# Editing a minibinder against an AAA+ ATPase domain-containing protein

The binder covered a patch of strands and loops on an AAA+ ATPase domain-containing protein from Peptostreptococcaceae. This surface mixed hydrophobic side chains and exposed backbone with lysines and aspartates.

Target sequence: MTYSMIKIGNKQNDKPKCIVIDRNVIIAGETGVGKTTYIKRLAENSENVLYITADEFIKDDVINLEKLKNDKISLVIVDDLYKVTDVNTFNDKVNKLNAEDIYVGLTCLEETHIKKFPVNNSYILKLNKSVDGFRSLVYIDGNNSERIKIQQA

Starting binder, a helical design of 93 residues: SARDHIERVGRFRKADASEASLRELVRNAREFKAYVERNELSEGDKAEFRRVAKRLIDELAVIFHEAKKKNREIFRLAKEAIELLYEILELID

All structures and binding changes here came from a model's predictions, and none was measured. Edited residues belong to the binder, and target residues are identified as such.

## Histidine in place of Phe75, leucine in place of Ile82

Phe75 lay against target Asp22, and Ile82 against target Tyr3 and Val20. This variant was predicted to gain affinity and became the best design so far. His75 hydrogen-bonded to target Asp22, which the binder's Phe64 now also reached, while Leu82 touched target Tyr3. A polar ring may suit a carboxylate better, but neither edit was tested alone.

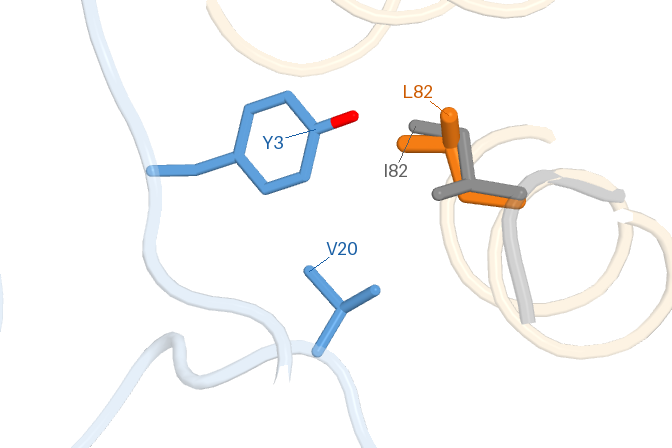
Leucine in place of Ile82 near target Tyr3 and Val20, with the old side chain gray, the new one orange and target residues blue. In every panel, a dashed line is a polar contact in that particular model; the discussion ignores those that don't recur across predictions.

## Phenylalanine in place of Tyr86

Tyr86, on helix 4, hydrogen-bonded to target Tyr3 and nestled against that residue, Met5 and Cys18. Following the edit, the binder was expected to bind less tightly. Phe86 kept the packing but lacked the hydroxyl for the bond, a likely cause, and Leu82 lost touch with target Tyr3.

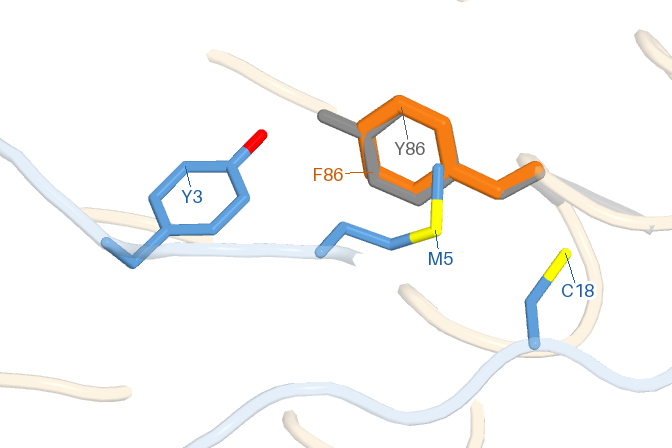
Phenylalanine in place of Tyr86, beside target Tyr3, Met5 and Cys18.

## Asparagine in place of His75, isoleucine in place of Leu91

His75 bonded to target Asp22, and Leu91 rested on target Pro16. Computationally, this variant bound comparably to the best design so far and was not kept. Ile91 still met the proline, while Asn75 made no lasting contact, suggesting the histidine's bond was dispensable.

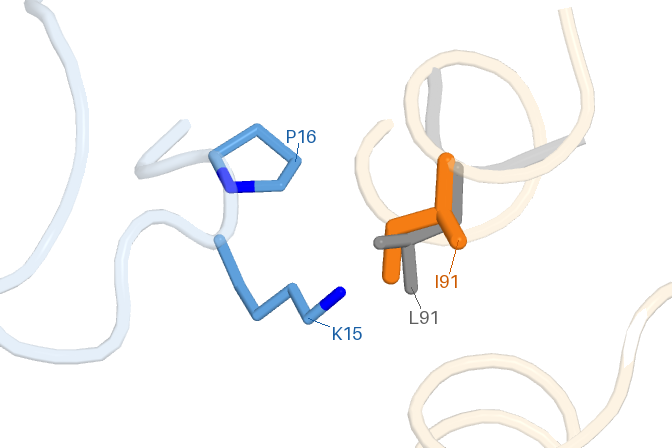
Isoleucine in place of Leu91, near target Lys15 and Pro16.

## Methionine in place of Glu37

Glu37, on helix 2, leaned against target Lys15. With methionine there, the binder was predicted to grip far worse. The model could not place it reliably. Removing a negative charge beside a lysine may have contributed.

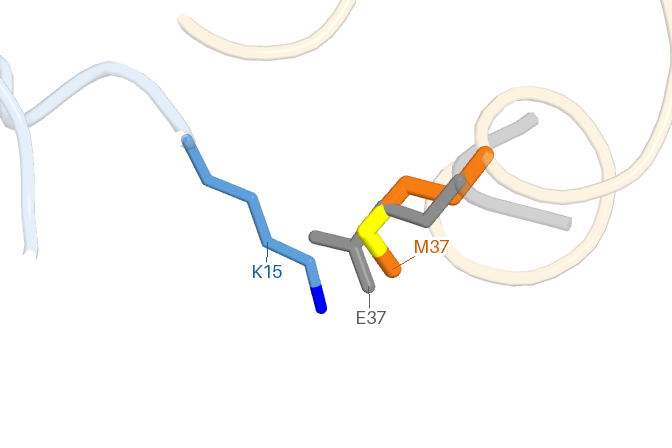
Methionine in place of Glu37, beside target Lys15.

## Methionine in place of Glu37, glycine in place of Tyr86

Glu37 touched target Lys15, and Tyr86 met target Tyr3, Met5 and Cys18. The variant was predicted to lose affinity. Met37 lay against the lysine, Gly86 only grazed the cysteine, and neighboring contacts rearranged, probably because the ring was gone. The contacts did not explain why this pair suffered less than Met37 alone.

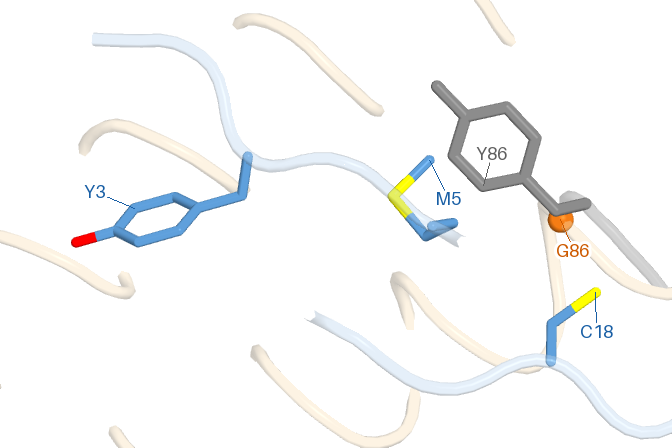
Glycine in place of Tyr86, near target Tyr3, Met5 and Cys18.

## Alanine in place of Lys68, phenylalanine in place of His75

Lys68, in a loop, formed a salt bridge with target Asp101 and a hydrogen bond with target Tyr103, while His75 bonded to target Asp22. Following these edits, modelled binding was weaker. Ala68 held no partner, and Phe75 merely rested on target Asp22, which Phe64 no longer touched. The lost polar contacts plausibly shared the cost.

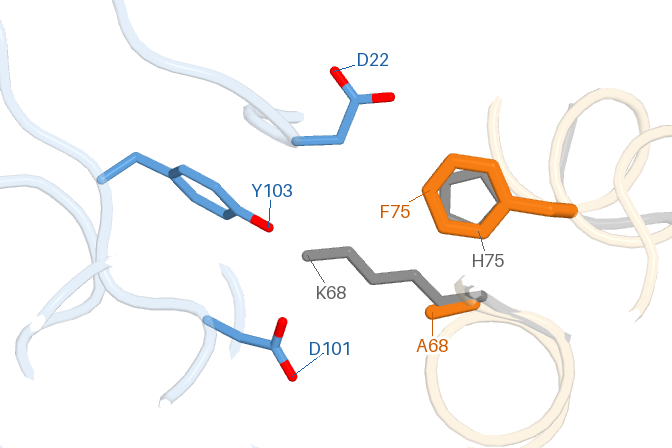
Alanine in place of Lys68 and phenylalanine in place of His75, near target Asp22, Asp101 and Tyr103.

## Isoleucine in place of Val62, aspartate in place of Glu87

Val62 touched target Met1. Glu87 lay along target Pro16 and Cys18, hydrogen-bonding to the cysteine's backbone. Computationally, this variant bound far less favorably than the best design so far, with no dependable placement. Aspartate may have been too short to reach the backbone, though the bulkier isoleucine could also have interfered.

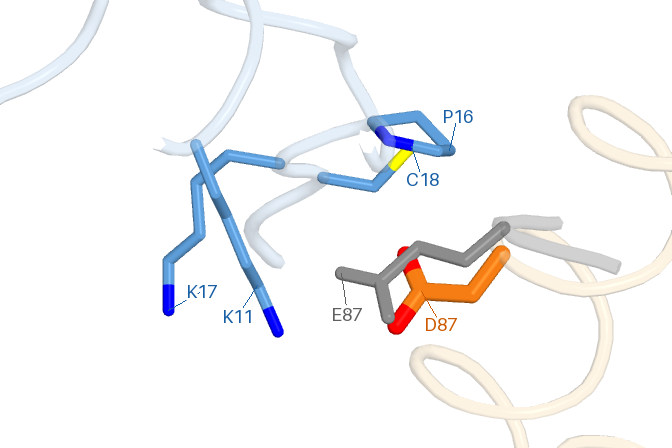
Aspartate in place of Glu87, near target Lys11, Pro16, Lys17 and Cys18.

## Asparagine in place of Phe64

Phe64, on helix 3, covered target Tyr3, Val20 and Asp22. With asparagine, the predicted grip was much worse, and the binder's position became uncertain. A small polar amide probably could not cover this largely hydrophobic spot.

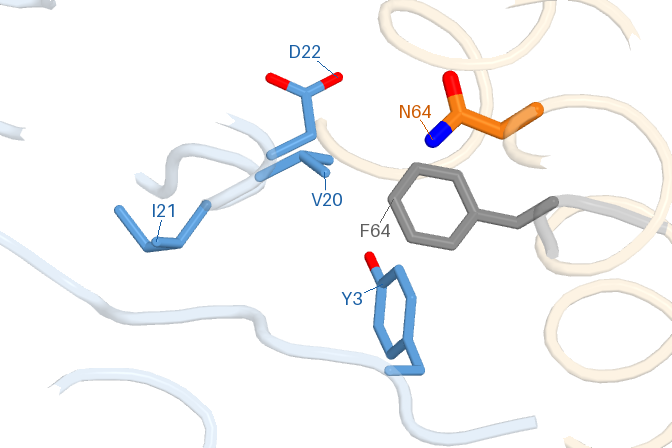
Asparagine in place of Phe64, near target Tyr3, Val20, Ile21 and Asp22.

## Histidine in place of Phe64, leucine in place of Glu83

Phe64 met target Tyr3, Val20 and Asp22, while Glu83 ran along target Ile19 and Val20, bonding to the valine's backbone. The variant was predicted to lose much of its affinity, and no trustworthy complex emerged. Histidine is more polar than phenylalanine, and leucine's side chain cannot hydrogen-bond, so either could have been responsible.

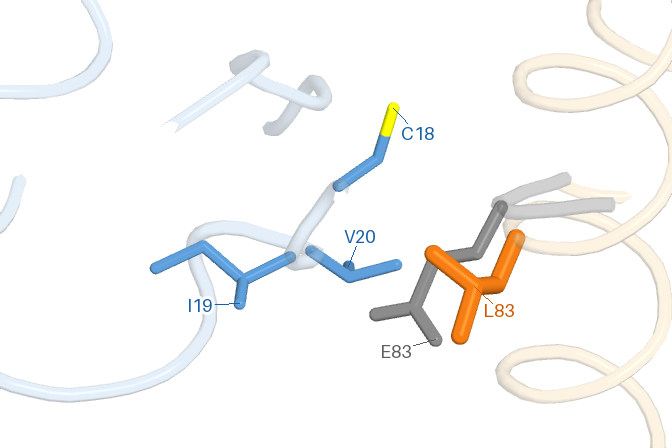
Leucine in place of Glu83, near target Cys18, Ile19 and Val20.

## Valine in place of Leu82, isoleucine in place of Glu83

Leu82 touched target Tyr3, and Glu83 held the backbone of target Val20. Following these edits, the binder was expected to bind far less tightly, and its docking was unresolved. Losing the backbone bond may have mattered, as may two adjacent beta-branched residues, which helices tend to disfavor.

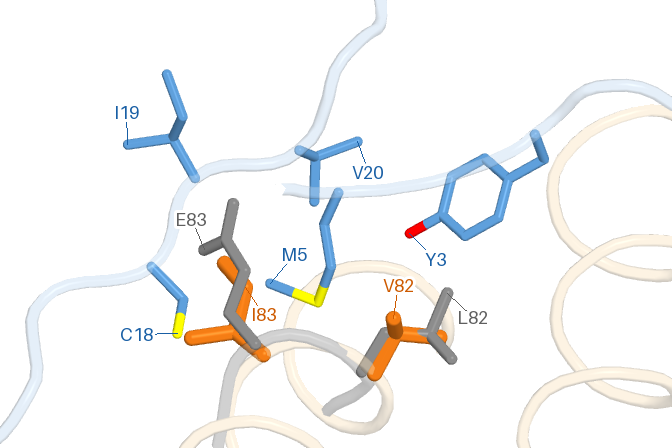
Isoleucine in place of Glu83 and valine in place of Leu82, near target Tyr3, Met5, Cys18, Ile19 and Val20.

## Asparagine in place of His65

His65, on helix 3, touched target Met1 and hydrogen-bonded to the backbone of target Thr2. Computationally, this variant bound far more favorably and became the best design so far. Asn65 kept only the methionine contact, while Glu37 gained a salt bridge with target Lys15. The smaller side chain perhaps let the binder settle differently, though the local contacts did not explain so large a gain.

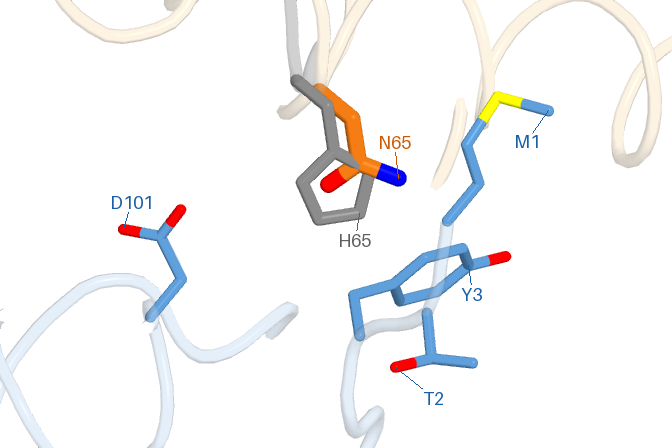
Asparagine in place of His65, near target Met1, Thr2, Tyr3 and Asp101.

## Aspartate in place of Glu37, methionine in place of Lys68

Glu37 and Lys68 formed salt bridges with target Lys15 and Asp101, respectively. With both edits, the binder gripped worse in the model. Asp37 preserved its bridge, whereas Met68 touched the aspartate without pairing charges. That loss seemed the likelier cause, despite a new bond from Lys69 to the backbone of target Asn98.

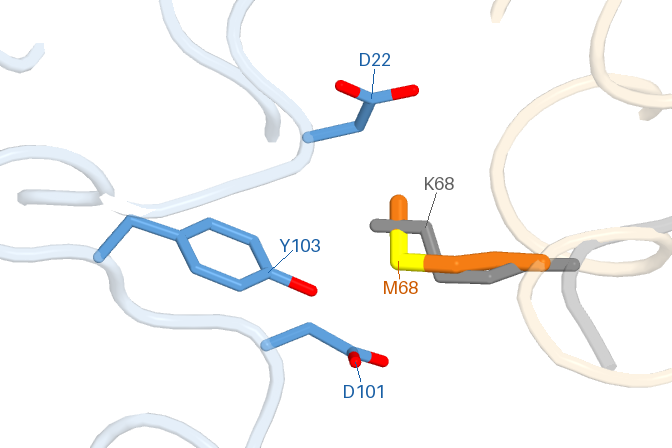
Methionine in place of Lys68, near target Asp22, Asp101 and Tyr103.

## Histidine in place of Lys69, valine in place of Glu90

Lys69 only brushed target Ala99 and Asp101. Glu90 touched target Pro16 and formed a salt bridge with target Lys7. Predicted affinity fell steeply, and the model found no convincing arrangement. Valine's inability to pair with the lysine was a plausible reason, although the edits were not separated.

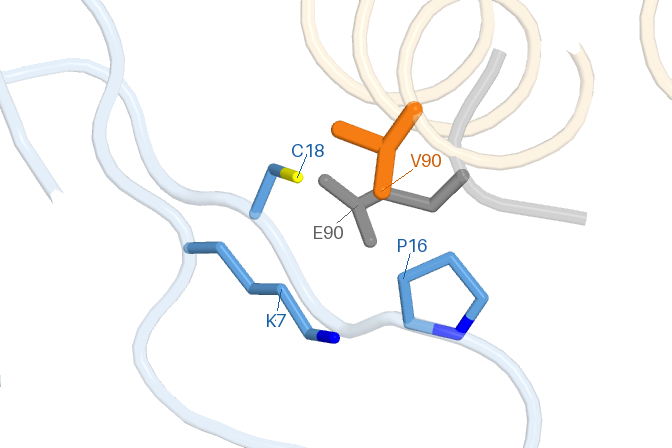
Valine in place of Glu90, near target Lys7, Pro16 and Cys18.

## Phenylalanine in place of Tyr86, alongside Asn65

In the design carrying Asn65, Tyr86 still bonded to target Tyr3. Following this edit, the binder was predicted to bind much less tightly. The ring stayed packed, but the bond vanished, along with Glu37's salt bridge and Leu82's contact with target Tyr3. The hydroxyl may have helped register the wider interface.

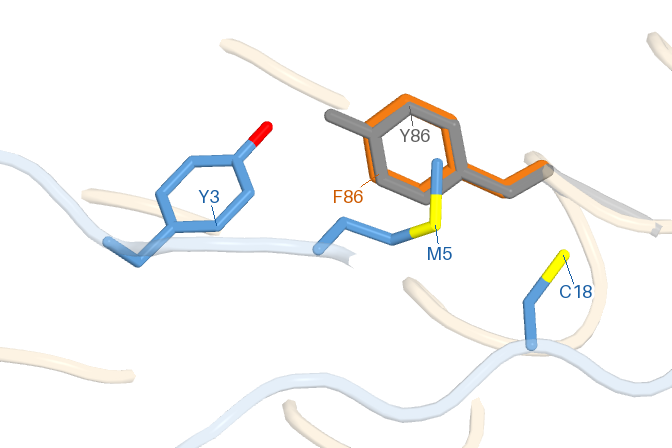
Phenylalanine in place of Tyr86, beside target Tyr3, Met5 and Cys18.

## Alanine in place of Val36, valine in place of Glu90

Val36 had no persistent target contact, while Glu90 paired with target Lys7. Computationally, this variant compared very unfavorably with the best design so far and could not be placed with confidence. Both variants carrying Val90 behaved this way, pointing toward the glutamate without isolating it.

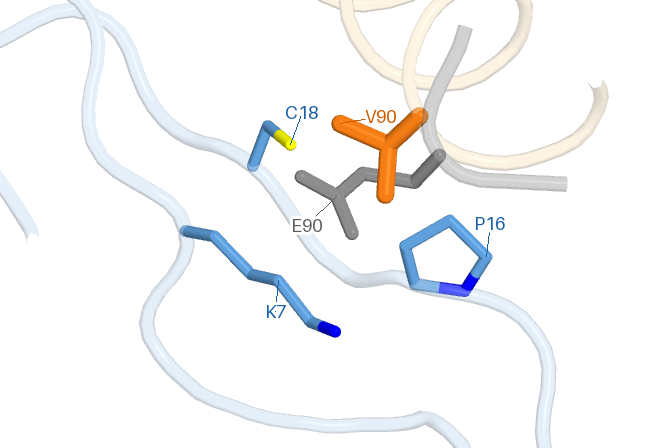
Valine in place of Glu90, near target Lys7, Pro16 and Cys18.

## Tyrosine in place of Lys68

Lys68 sat against target Asp101 in a salt bridge. With tyrosine, the modelled grip was far worse. Tyr68 hydrogen-bonded to target Tyr103 and the backbone of target Asp22, but both the Asp101 bridge and Glu37's bridge disappeared. Neutral bonds apparently could not replace the charge pair.

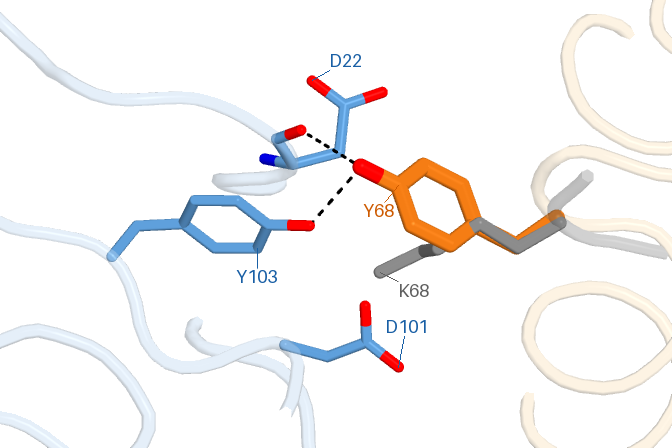
Tyrosine in place of Lys68, near target Asp22, Asp101 and Tyr103.

## Tryptophan in place of Tyr86

Tyr86 bonded to target Tyr3 and covered target Met5 and Cys18. The variant was predicted to roughly keep the affinity of the best design so far and was not adopted. Trp86 preserved those interactions and reached target Glu47, while Asn65 bonded to the backbone of target Thr2. The indole NH likely stood in for the hydroxyl.

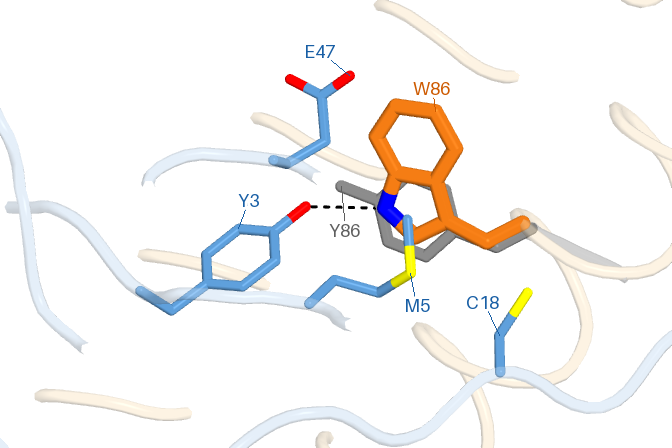
Tryptophan in place of Tyr86, near target Tyr3, Met5, Cys18 and Glu47.

## Serine in place of Glu7, phenylalanine in place of Tyr86

Glu7, on helix 1, had no stable target partner, while Tyr86 bonded to target Tyr3. Following these edits, predicted binding was much weaker. Ser7 found no partner either, and Phe86 again lacked the bond, with Leu82 slipping off target Tyr3. Phenylalanine alone had done similarly, so it probably accounted for the drop.

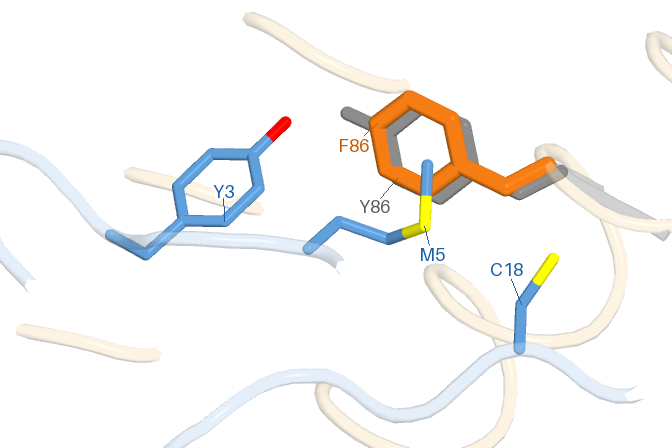
Phenylalanine in place of Tyr86, beside target Tyr3, Met5 and Cys18.

## What the predictions favored for this target

The best design overall carried Asn65, His75 and Leu82. It was predicted to bind far better than the start, with a confidently modelled interface.

Final sequence: SARDHIERVGRFRKADASEASLRELVRNAREFKAYVERNELSEGDKAEFRRVAKRLIDELAVIFNEAKKKNREIHRLAKEALELLYEILELID

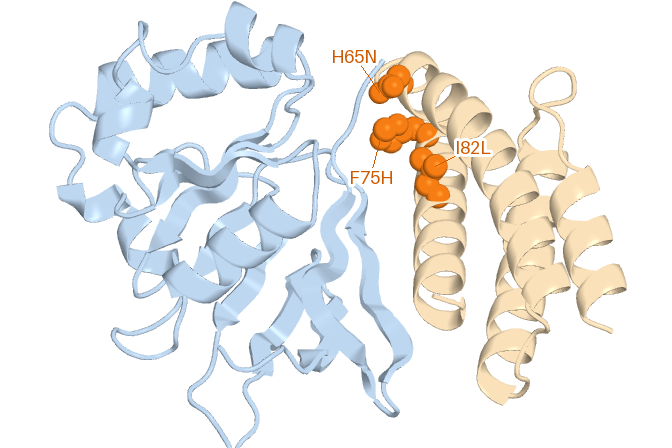
The final complex, with the target pale blue, the binder pale orange and side chains that differ from the start as orange spheres.

Around target Tyr3, the predictions favored a hydrophobic ring at binder position 64 and an aromatic hydrogen-bond donor, tyrosine or tryptophan, at 86. Asparagine was preferred to histidine at 65, while positions 75 and 91 appeared more tolerant.

They also favored complementary charges: lysine at 68 for target Asp101, and acids at 37 and 90 for target Lys15 and Lys7. Glutamates at 83 and 87 reached the target's exposed strand backbone, although the evidence for these and for 90 came only from paired edits. The changes to avoid were neutralizing those charge pairs, removing the donor at 86, making 64 small and polar, and, more tentatively, shortening or replacing the backbone-binding glutamates.